How do you get a protein to settle on a surface that is both greasy and acidic? The target here, a carrier domain-containing protein from Lactobacillales, has a site where leucine, methionine and valine sit among glutamates, on helices and the loops beside them. A binder has to cover the nonpolar parts without stranding charges away from water.

Target sequence: MNIEKLLSGLVEEKVINDIIGNIEQFEYVPIKNLGVDSLALMELVLRIEEQAGIEIDFDEFEVDSVSTLNKISHFFNQSEELK

Starting nanobody (VHH): QVQLQESGGGSVQAGGSLKLSCAASGRTDSIRFMGWFRQAPGQDREFVATITSDGRKLYADSVKGRFTISRDNAKNTGYLQMNSLKPEDTAVYYCAAVTGSGLLFHNSEDYWGQGTQVTVSS

Predicted structure:
């Protein structure tokens, strides 16, 4: 999971650098508190699909599944693919 | 440059329905997705639903099953059908459109309508 590619343009670059240097302190923080606003959410989901090489089924998708970096990382650790 | 105009807001009783419209004009061929967002007094703006240009739909957990987003590409208009409305759905509803390769922090690639009030009485 490349945090910079996921968050670039969605949060301040300074915040991204802090996260990368301190992942354990940030991975359970709600992404809203990191600066990902409600407008950025759809773009974030599209970036997760691209980076993880998956197609998320939006009919079954729960927004809470991307509410923290820890939860987002689960998309990268799963072997099940949506094609 | 994209201009967005919302319509369809109003007052209804709990359990009622409303359909919001968002007419887009200008450089509408550059829109990657359109969406609906809402803001209740004293709260941050909240995601409601988005639809991509190829028709993929994403809903907030709180509205899934009650709201339906759609778009008419020929009219460059997005719609939000809101059913089984609850008092907690009371908010100003904003239409938004996103262009380009992604959102930039506080950048001009995001376009917003003026908002339309939805009020749901108990």
């Amino acid at each position: 999971m490349n945090i910079e590619k996921l968050l670039s343009g969605l949060v301040e670059e300074k915040v991204i650098n802090d996260i990368i240097g301190n992942i354990e302190q940030f991975e359970y923080v709600p992404i809203k508190n990191l600066g990902v606003d409600s407008l950025a959410l759809m773009e974030l989901v599209l970036r997760i699909e691209e980076q993880a090489g998956i197609e998320i089924d939006f009919d079954e998708f729960e927004v809470d599944s991307v509410s923290t970096l820890n939860k987002i990382s689960h998309f990268f650790n799963q072997s099940e693919e949506l094609k | 440059q994209v201009q967005l105009q919302e319509s369809g807001g109003g007052s209804v009783q709990a359990g009622g329905s409303l359909k919001l419209s968002c007419a887009a004009s200008g450089r509408t061929d550059s829109i990657r997705f359109m969406g609906w967002f809402r803001q209740a007094p004293g709260q941050d703006r909240e995601f409601v639903a988005t639809i991509t240009s190829d028709g993929r739909k994403l809903y907030a957990d709180s509205v899934k099953g009650r709201f339906t987003i759609s778009r008419d590409n020929a009219k460059n208009t997005g719609y939000l059908q809101m059913n089984s409305l609850k008092p907690e759905d009371t908010a100003v509803y904003y239409c938004a459109a996103v262009t380009g390769s992604g959102l930039l922090f506080h950048n001009s690639e995001d376009y917003w309508g003026q908002g339309t009030q939805v009020t749901v009485s108990s």

All structures and outcomes here are computational predictions, untested in the lab. Residues are numbered sequentially along each chain, without an antibody numbering scheme. Every mutation is in the binder, and each trial is compared with the working design, the best sequence so far. The starting nanobody has no reliable modelled position on the target, so its residues have no contacts to report.

Trial 1 makes R56L and L58I in the CDR2 loop and L103R in CDR3, moving a positive charge from one loop to the other. The combination is predicted to be damaging and is dropped. The binder still has no settled position, so contacts cannot explain the loss.

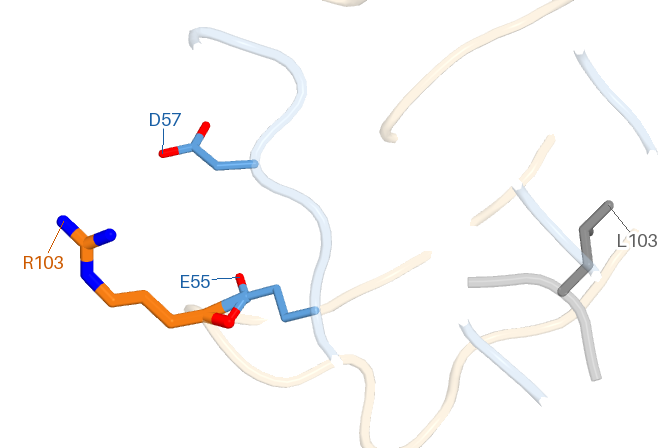
L103R near target E55 and D57, with the old binder laid onto the new pose, the old side chain gray, the new one orange and target residues blue. Only one of the repeated predictions is pictured each time, with dashes for its possible hydrogen bonds; the text goes by what most predictions agree on, which may be fewer bonds.

Trial 2 trades a charge for an aromatic ring in CDR1 with R32Y, and reverses a charge in CDR2 with D54R. The result is a predicted loss, with no dependable structure to interpret.

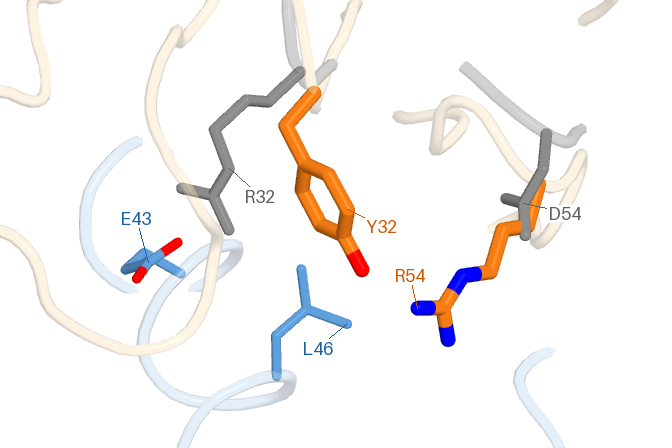
R32Y and D54R, shown with target E43 and L46.

Trial 3 removes a CDR1 ring with F33A and replaces a CDR3 hydroxyl with a nonpolar branch through S101V. The modelled interaction gets weaker, and the binder's placement stays uncertain.

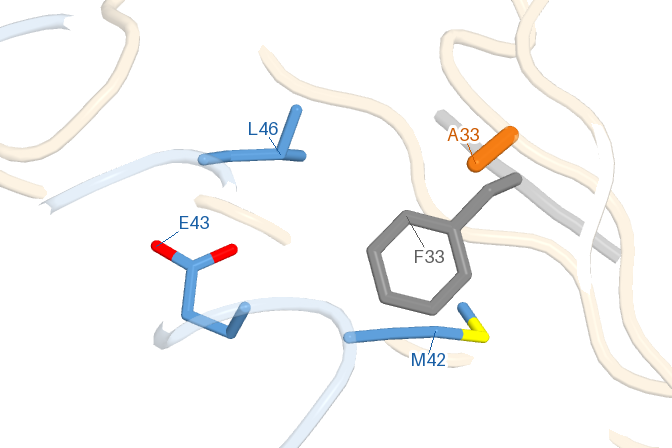
F33A, shown with target M42, E43 and L46.

Trial 4 puts two large aromatics into CDR2, T52Y and R56W. This is predicted to be damaging. The added rings produce no convincing pose, and the starting sequence remains the working design.

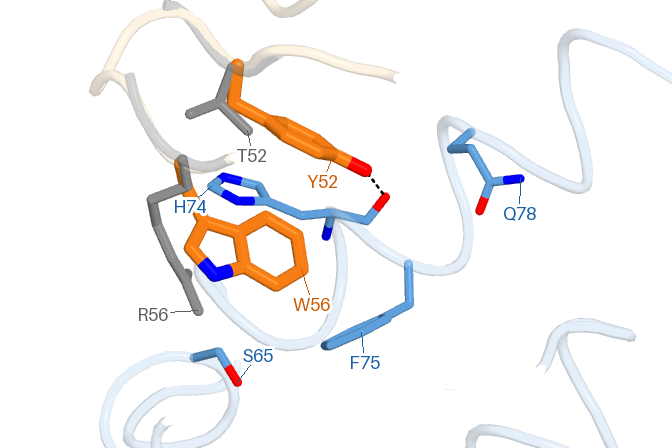
R56W and T52Y with target S65, H74, F75 and Q78, the old binder laid onto the new pose.

Trial 5 makes two conservative swaps, R56K in CDR2 and L103I in CDR3. The modelled interface improves, and both are kept. A defined pose now appears: binder K56 forms a salt bridge with target E49 and rests against target F58, while binder I103 grazes target G9. Lysine plausibly suits this spot by offering a charged tip to the acid and a flexible hydrocarbon stem to the ring, though the two mutations cannot be credited separately.

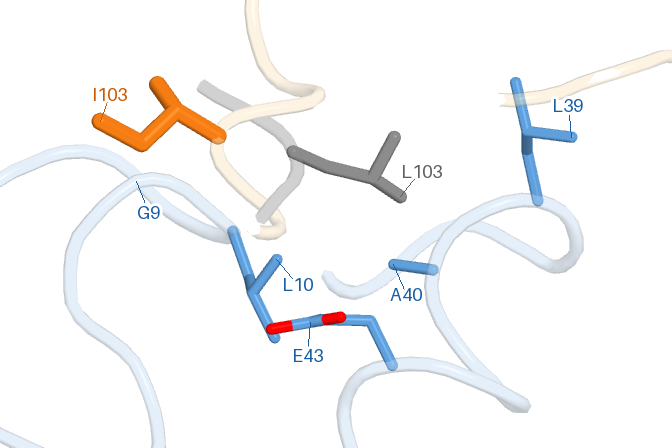
L103I among target G9, L10, L39, A40 and E43.

Trial 6 tests R32I and K56F. The arginine pairs with target E43, and the lysine meets target E49 and F58. The predicted loss is large, and the defined pose disappears. Neither replacement can form a salt bridge, which suggests that charge pairing helps position the binder.

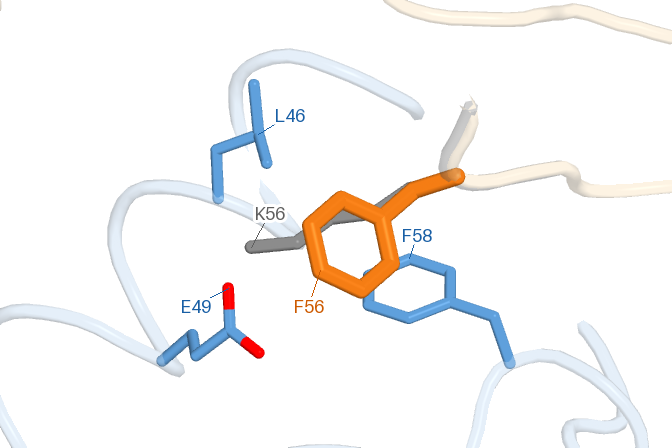
K56F with target L46, E49 and F58, the variant laid onto the earlier design's pose.

Trial 7 changes CDR3 with L104F and D110S. The leucine makes a backbone hydrogen bond with target G9, and the aspartate lies against target L39. The pair is predicted to be advantageous and joins the working design. Binder F104 sits against target L10, A40 and E43, its neighbor F105 gains contact with target V11, and the new serine only brushes target L39. Broader packing by the ring could help, as could removing a charge from beside a leucine.

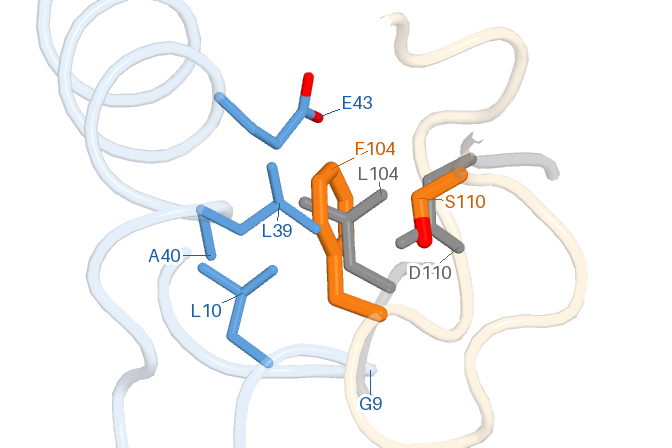
L104F and D110S with target G9, L10, L39, A40 and E43.

Trial 8 combines K56R, G102R and S110T. The lysine holds the bridge to target E49, the glycine skims target S8, G9, L10 and R47, and the serine lightly meets target L39. The modelled interface deteriorates sharply, leaving no reliable pose. Arginine keeps the charge at binder position 56, so shape may matter there, but either accompanying mutation could also be responsible.

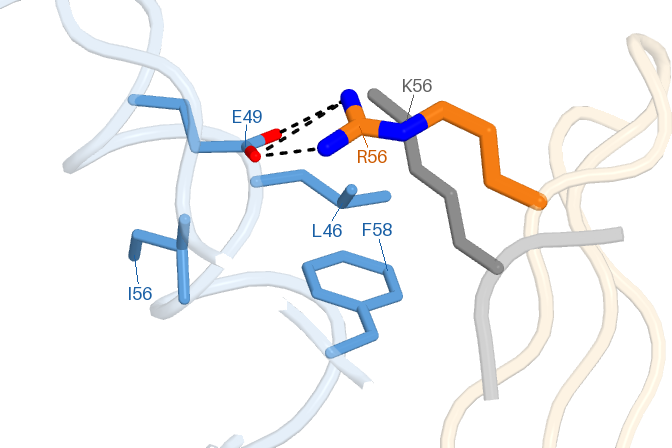
K56R beside target L46, E49, I56 and F58.

Trial 9 makes F33V, Y59D and F105W. Binder F33 covers target M42 and E43, Y59 grazes target V63, and F105 lies along target L10, V11 and E12. The modelled interaction gets weaker. The valine keeps its predecessor's partners and the aspartate has no lasting contact, while the tryptophan meets target K5 and R47 and makes a backbone hydrogen bond to target S8. The pose shifts: binder R32 gains a salt bridge with target E50, but framework residues F47 and D61 lose contacts with target L41, E62 and V63. The new contacts apparently do not repay those lost.

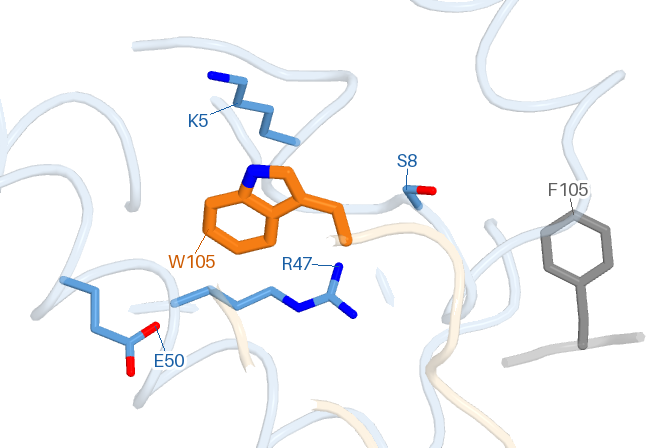
F105W with target K5, S8, R47 and E50, the old binder laid onto the new pose.

Trial 10 pairs L58I with N107G. The CDR2 leucine touches target L41, M42, F61 and V63, while the CDR3 asparagine has no consistent partner. There is a predicted gain, and both are carried forward. Binder I58 now nestles against target M42, V45, F58 and F61, and binder F33 also reaches target L46. Isoleucine branches closer to the backbone and may fit this nonpolar patch better. The glycine makes no stable contact, but could help by changing how CDR3 bends.

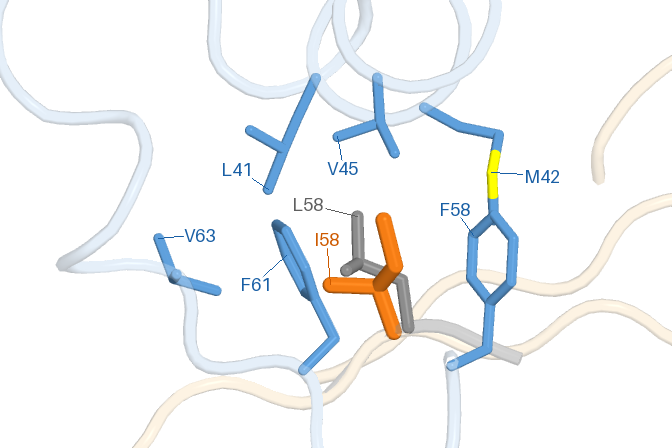
L58I among target L41, M42, V45, F58, F61 and V63.

Trial 11 introduces Y59M and G102N at two lightly engaged positions, the first beside target V63 and the second beside target S8, G9 and L10. The pair is predicted to be tolerated, with about the same result, so the working design stays as it is. The methionine still only grazes target V63, and the asparagine leans on target G9. Binder I58 and I103 gain contacts while F33 and K64 lose some, perhaps an even exchange.

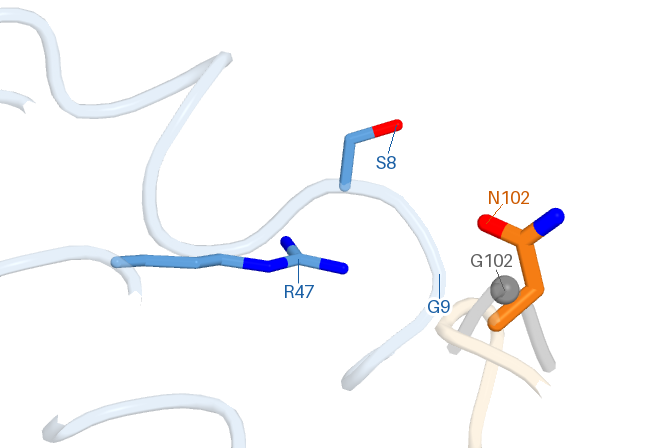
G102N with target S8, G9 and R47.

Trial 12 makes F33Y, F105H and S110R. Binder F33 covers target M42, E43 and L46, F105 lines the target loop from G9 to E12, and S110 brushes target L39. Together they are predicted to be severely damaging. The tyrosine gains a hydrogen bond to target E43, and the arginine bridges to target D37 and lies on L39. However, the rings at binder positions 33 and 105 no longer cover target L46 and L10, respectively. New polar bonds may be poor compensation for lost nonpolar packing.

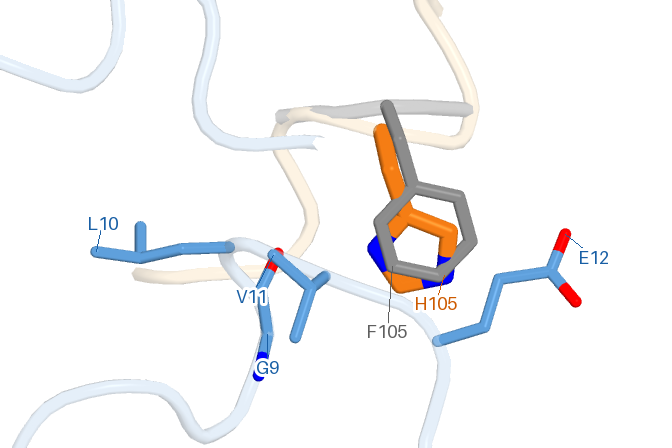
F105H alongside target G9, L10, V11 and E12.

Trial 13 tests K56W, S101N and F105I. The lysine meets target E49 and F58, the serine makes a backbone hydrogen bond to target R47, and the phenylalanine spans target G9 to E12. The modelled interaction gets much weaker, and the binder can no longer be placed with confidence. Removing the salt bridge is one likely contributor.

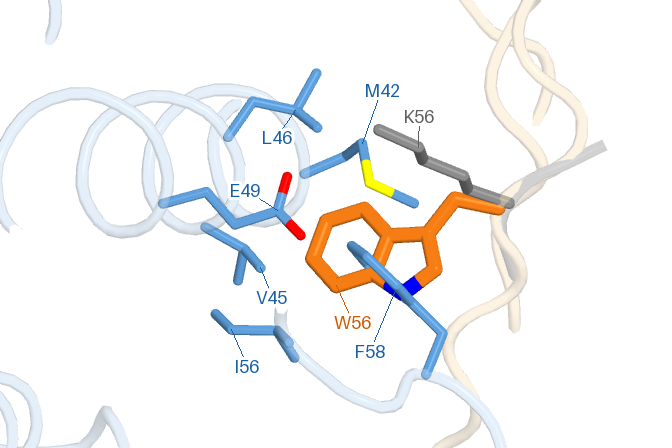
K56W with target M42, V45, L46, E49, I56 and F58, the variant laid onto the earlier design's pose.

Trial 14 brings two hydroxyls into CDR3 through V98T and F105Y. The valine rests on target L39, and the phenylalanine on target G9 to E12. A predicted loss follows. The threonine scarcely reaches target L39, and the tyrosine keeps only target G9, suggesting that both spots prefer nonpolar side chains.

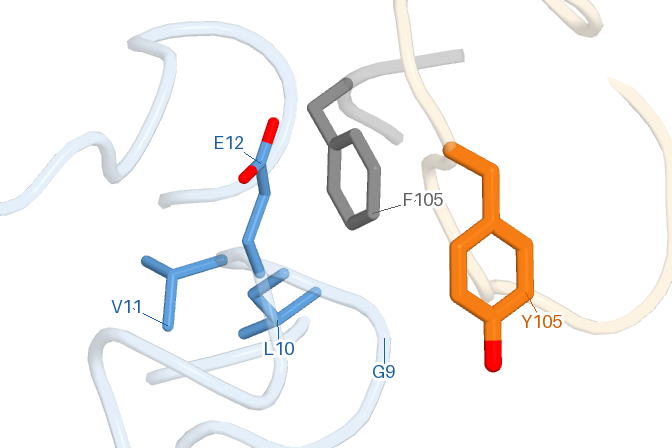
F105Y alongside target G9, L10, V11 and E12.

Trial 15 adds opposite charges to CDR3 with A96E and S101K. The alanine just reaches target L39, and the serine has its backbone bond to target R47. The modelled interface deteriorates greatly. The glutamate presses against target L39, which loses contact with binder W112, and the lysine merely grazes target E43 and R47, without the hydrogen bond. Binder F105 also lets go of target L10. Placing a charge against a leucine is probably costly, though its share of the loss is unknown.

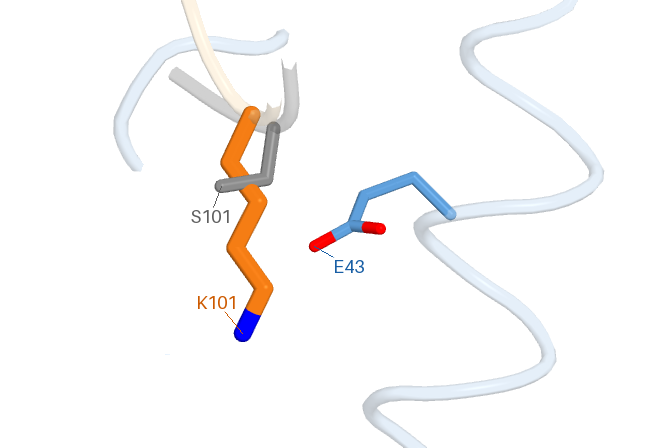
S101K near target E43.

Trial 16 combines T52A, S101D and G102R. The threonine sits on target M42, the serine bonds to target R47, and the glycine skims target S8 to L10. The modelled interaction gets stronger, and all three are adopted. The alanine still meets target M42, the aspartate keeps the backbone bond, and the arginine lies against target G9. Binder I103 takes over the backbone bond to target G9 and the packing on target L39 and A40 from binder F104, and also reaches target L10. This rearrangement may outweigh the like charges of binder D101 and target E43, which now sit close together.

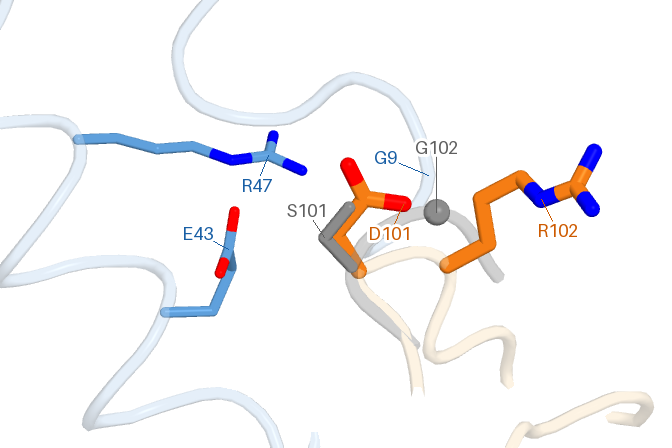
S101D and G102R with target G9, E43 and R47.

Trial 17 makes K56R and I103Y. The lysine engages target E49 and F58, while the isoleucine bonds to target G9 and fits against target L10, L39 and A40. The outcome is a large predicted loss, with no trustworthy pose. Tyrosine may be too bulky here, and every design with arginine at position 56 has lacked a defined pose, so either mutation could be the cause.

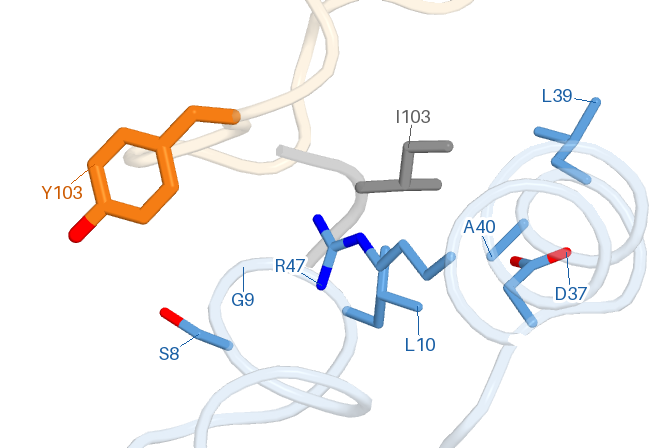
I103Y with target S8, G9, L10, D37, L39, A40 and R47, the variant laid onto the earlier design's pose.

Trial 18 pairs F33Y with F104M. The first ring covers target M42, E43 and L46, and the second touches target G9 and V11. This is predicted to be strongly damaging. The tyrosine again misses target L46, the methionine finds no steady partner, and binder D101 and R102 lose their contacts with target R47 and G9. Both phenylalanines may help seat their loops, but their effects cannot be separated.

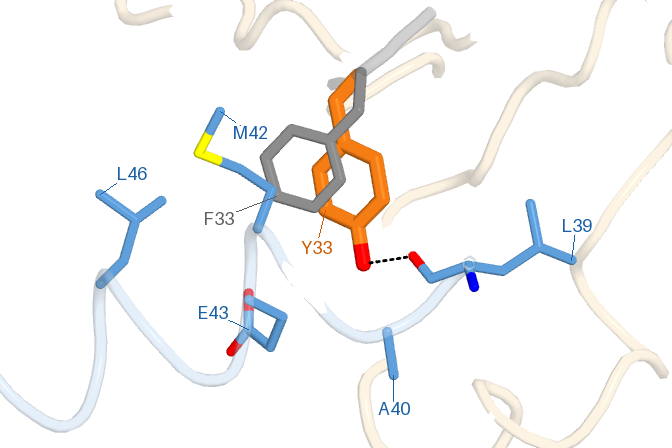
F33Y with target L39, A40, M42, E43 and L46.

The best design is the one from trial 16, which carries T52A, R56K, L58I, S101D, G102R, L103I, L104F, N107G and D110S. It shows a large predicted gain over the start and a confidently modelled interface.

Final sequence: QVQLQESGGGSVQAGGSLKLSCAASGRTDSIRFMGWFRQAPGQDREFVATIASDGKKIYADSVKGRFTISRDNAKNTGYLQMNSLKPEDTAVYYCAAVTGDRIFFHGSESYWGQGTQVTVSS

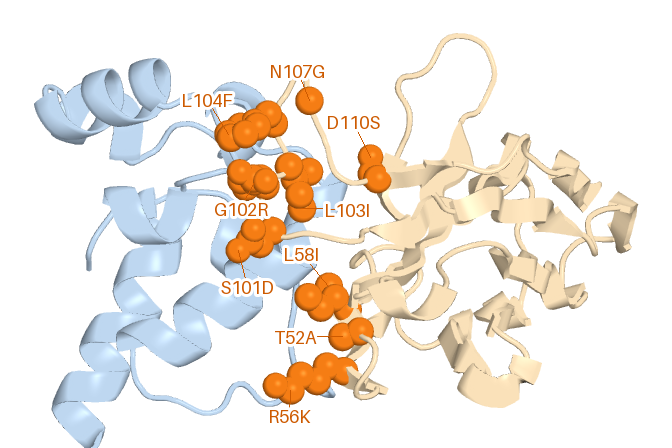
The final complex, with the target pale blue, the binder pale orange and side chains that differ from the start as orange spheres.

For this target, the predictions favor a nonpolar core with well-placed positive charges around it. Binder F33, A52 and I58 surround target M42, with I58 extending to target V45, F58 and F61. Binder V98, I103 and framework residues F37 and W112 cover target L39. Binder K56 and R32 pair with target E49 and E43, respectively, while framework K64 hydrogen bonds to the target backbone from D59 to F61. At the target's G9 loop, the favored arrangement is a backbone bond from binder I103 with the ring of F104 beside it.

Because mutations always came in groups, the cautions are inferences. The predictions favor keeping lysine at binder position 56, even over arginine, and phenylalanine at 33, 104 and 105. They disfavor a charge at 96, a hydroxyl at 98 and a bulky polar side chain at 103, all close to target L39, and they give no support to trading nonpolar packing for extra polar bonds.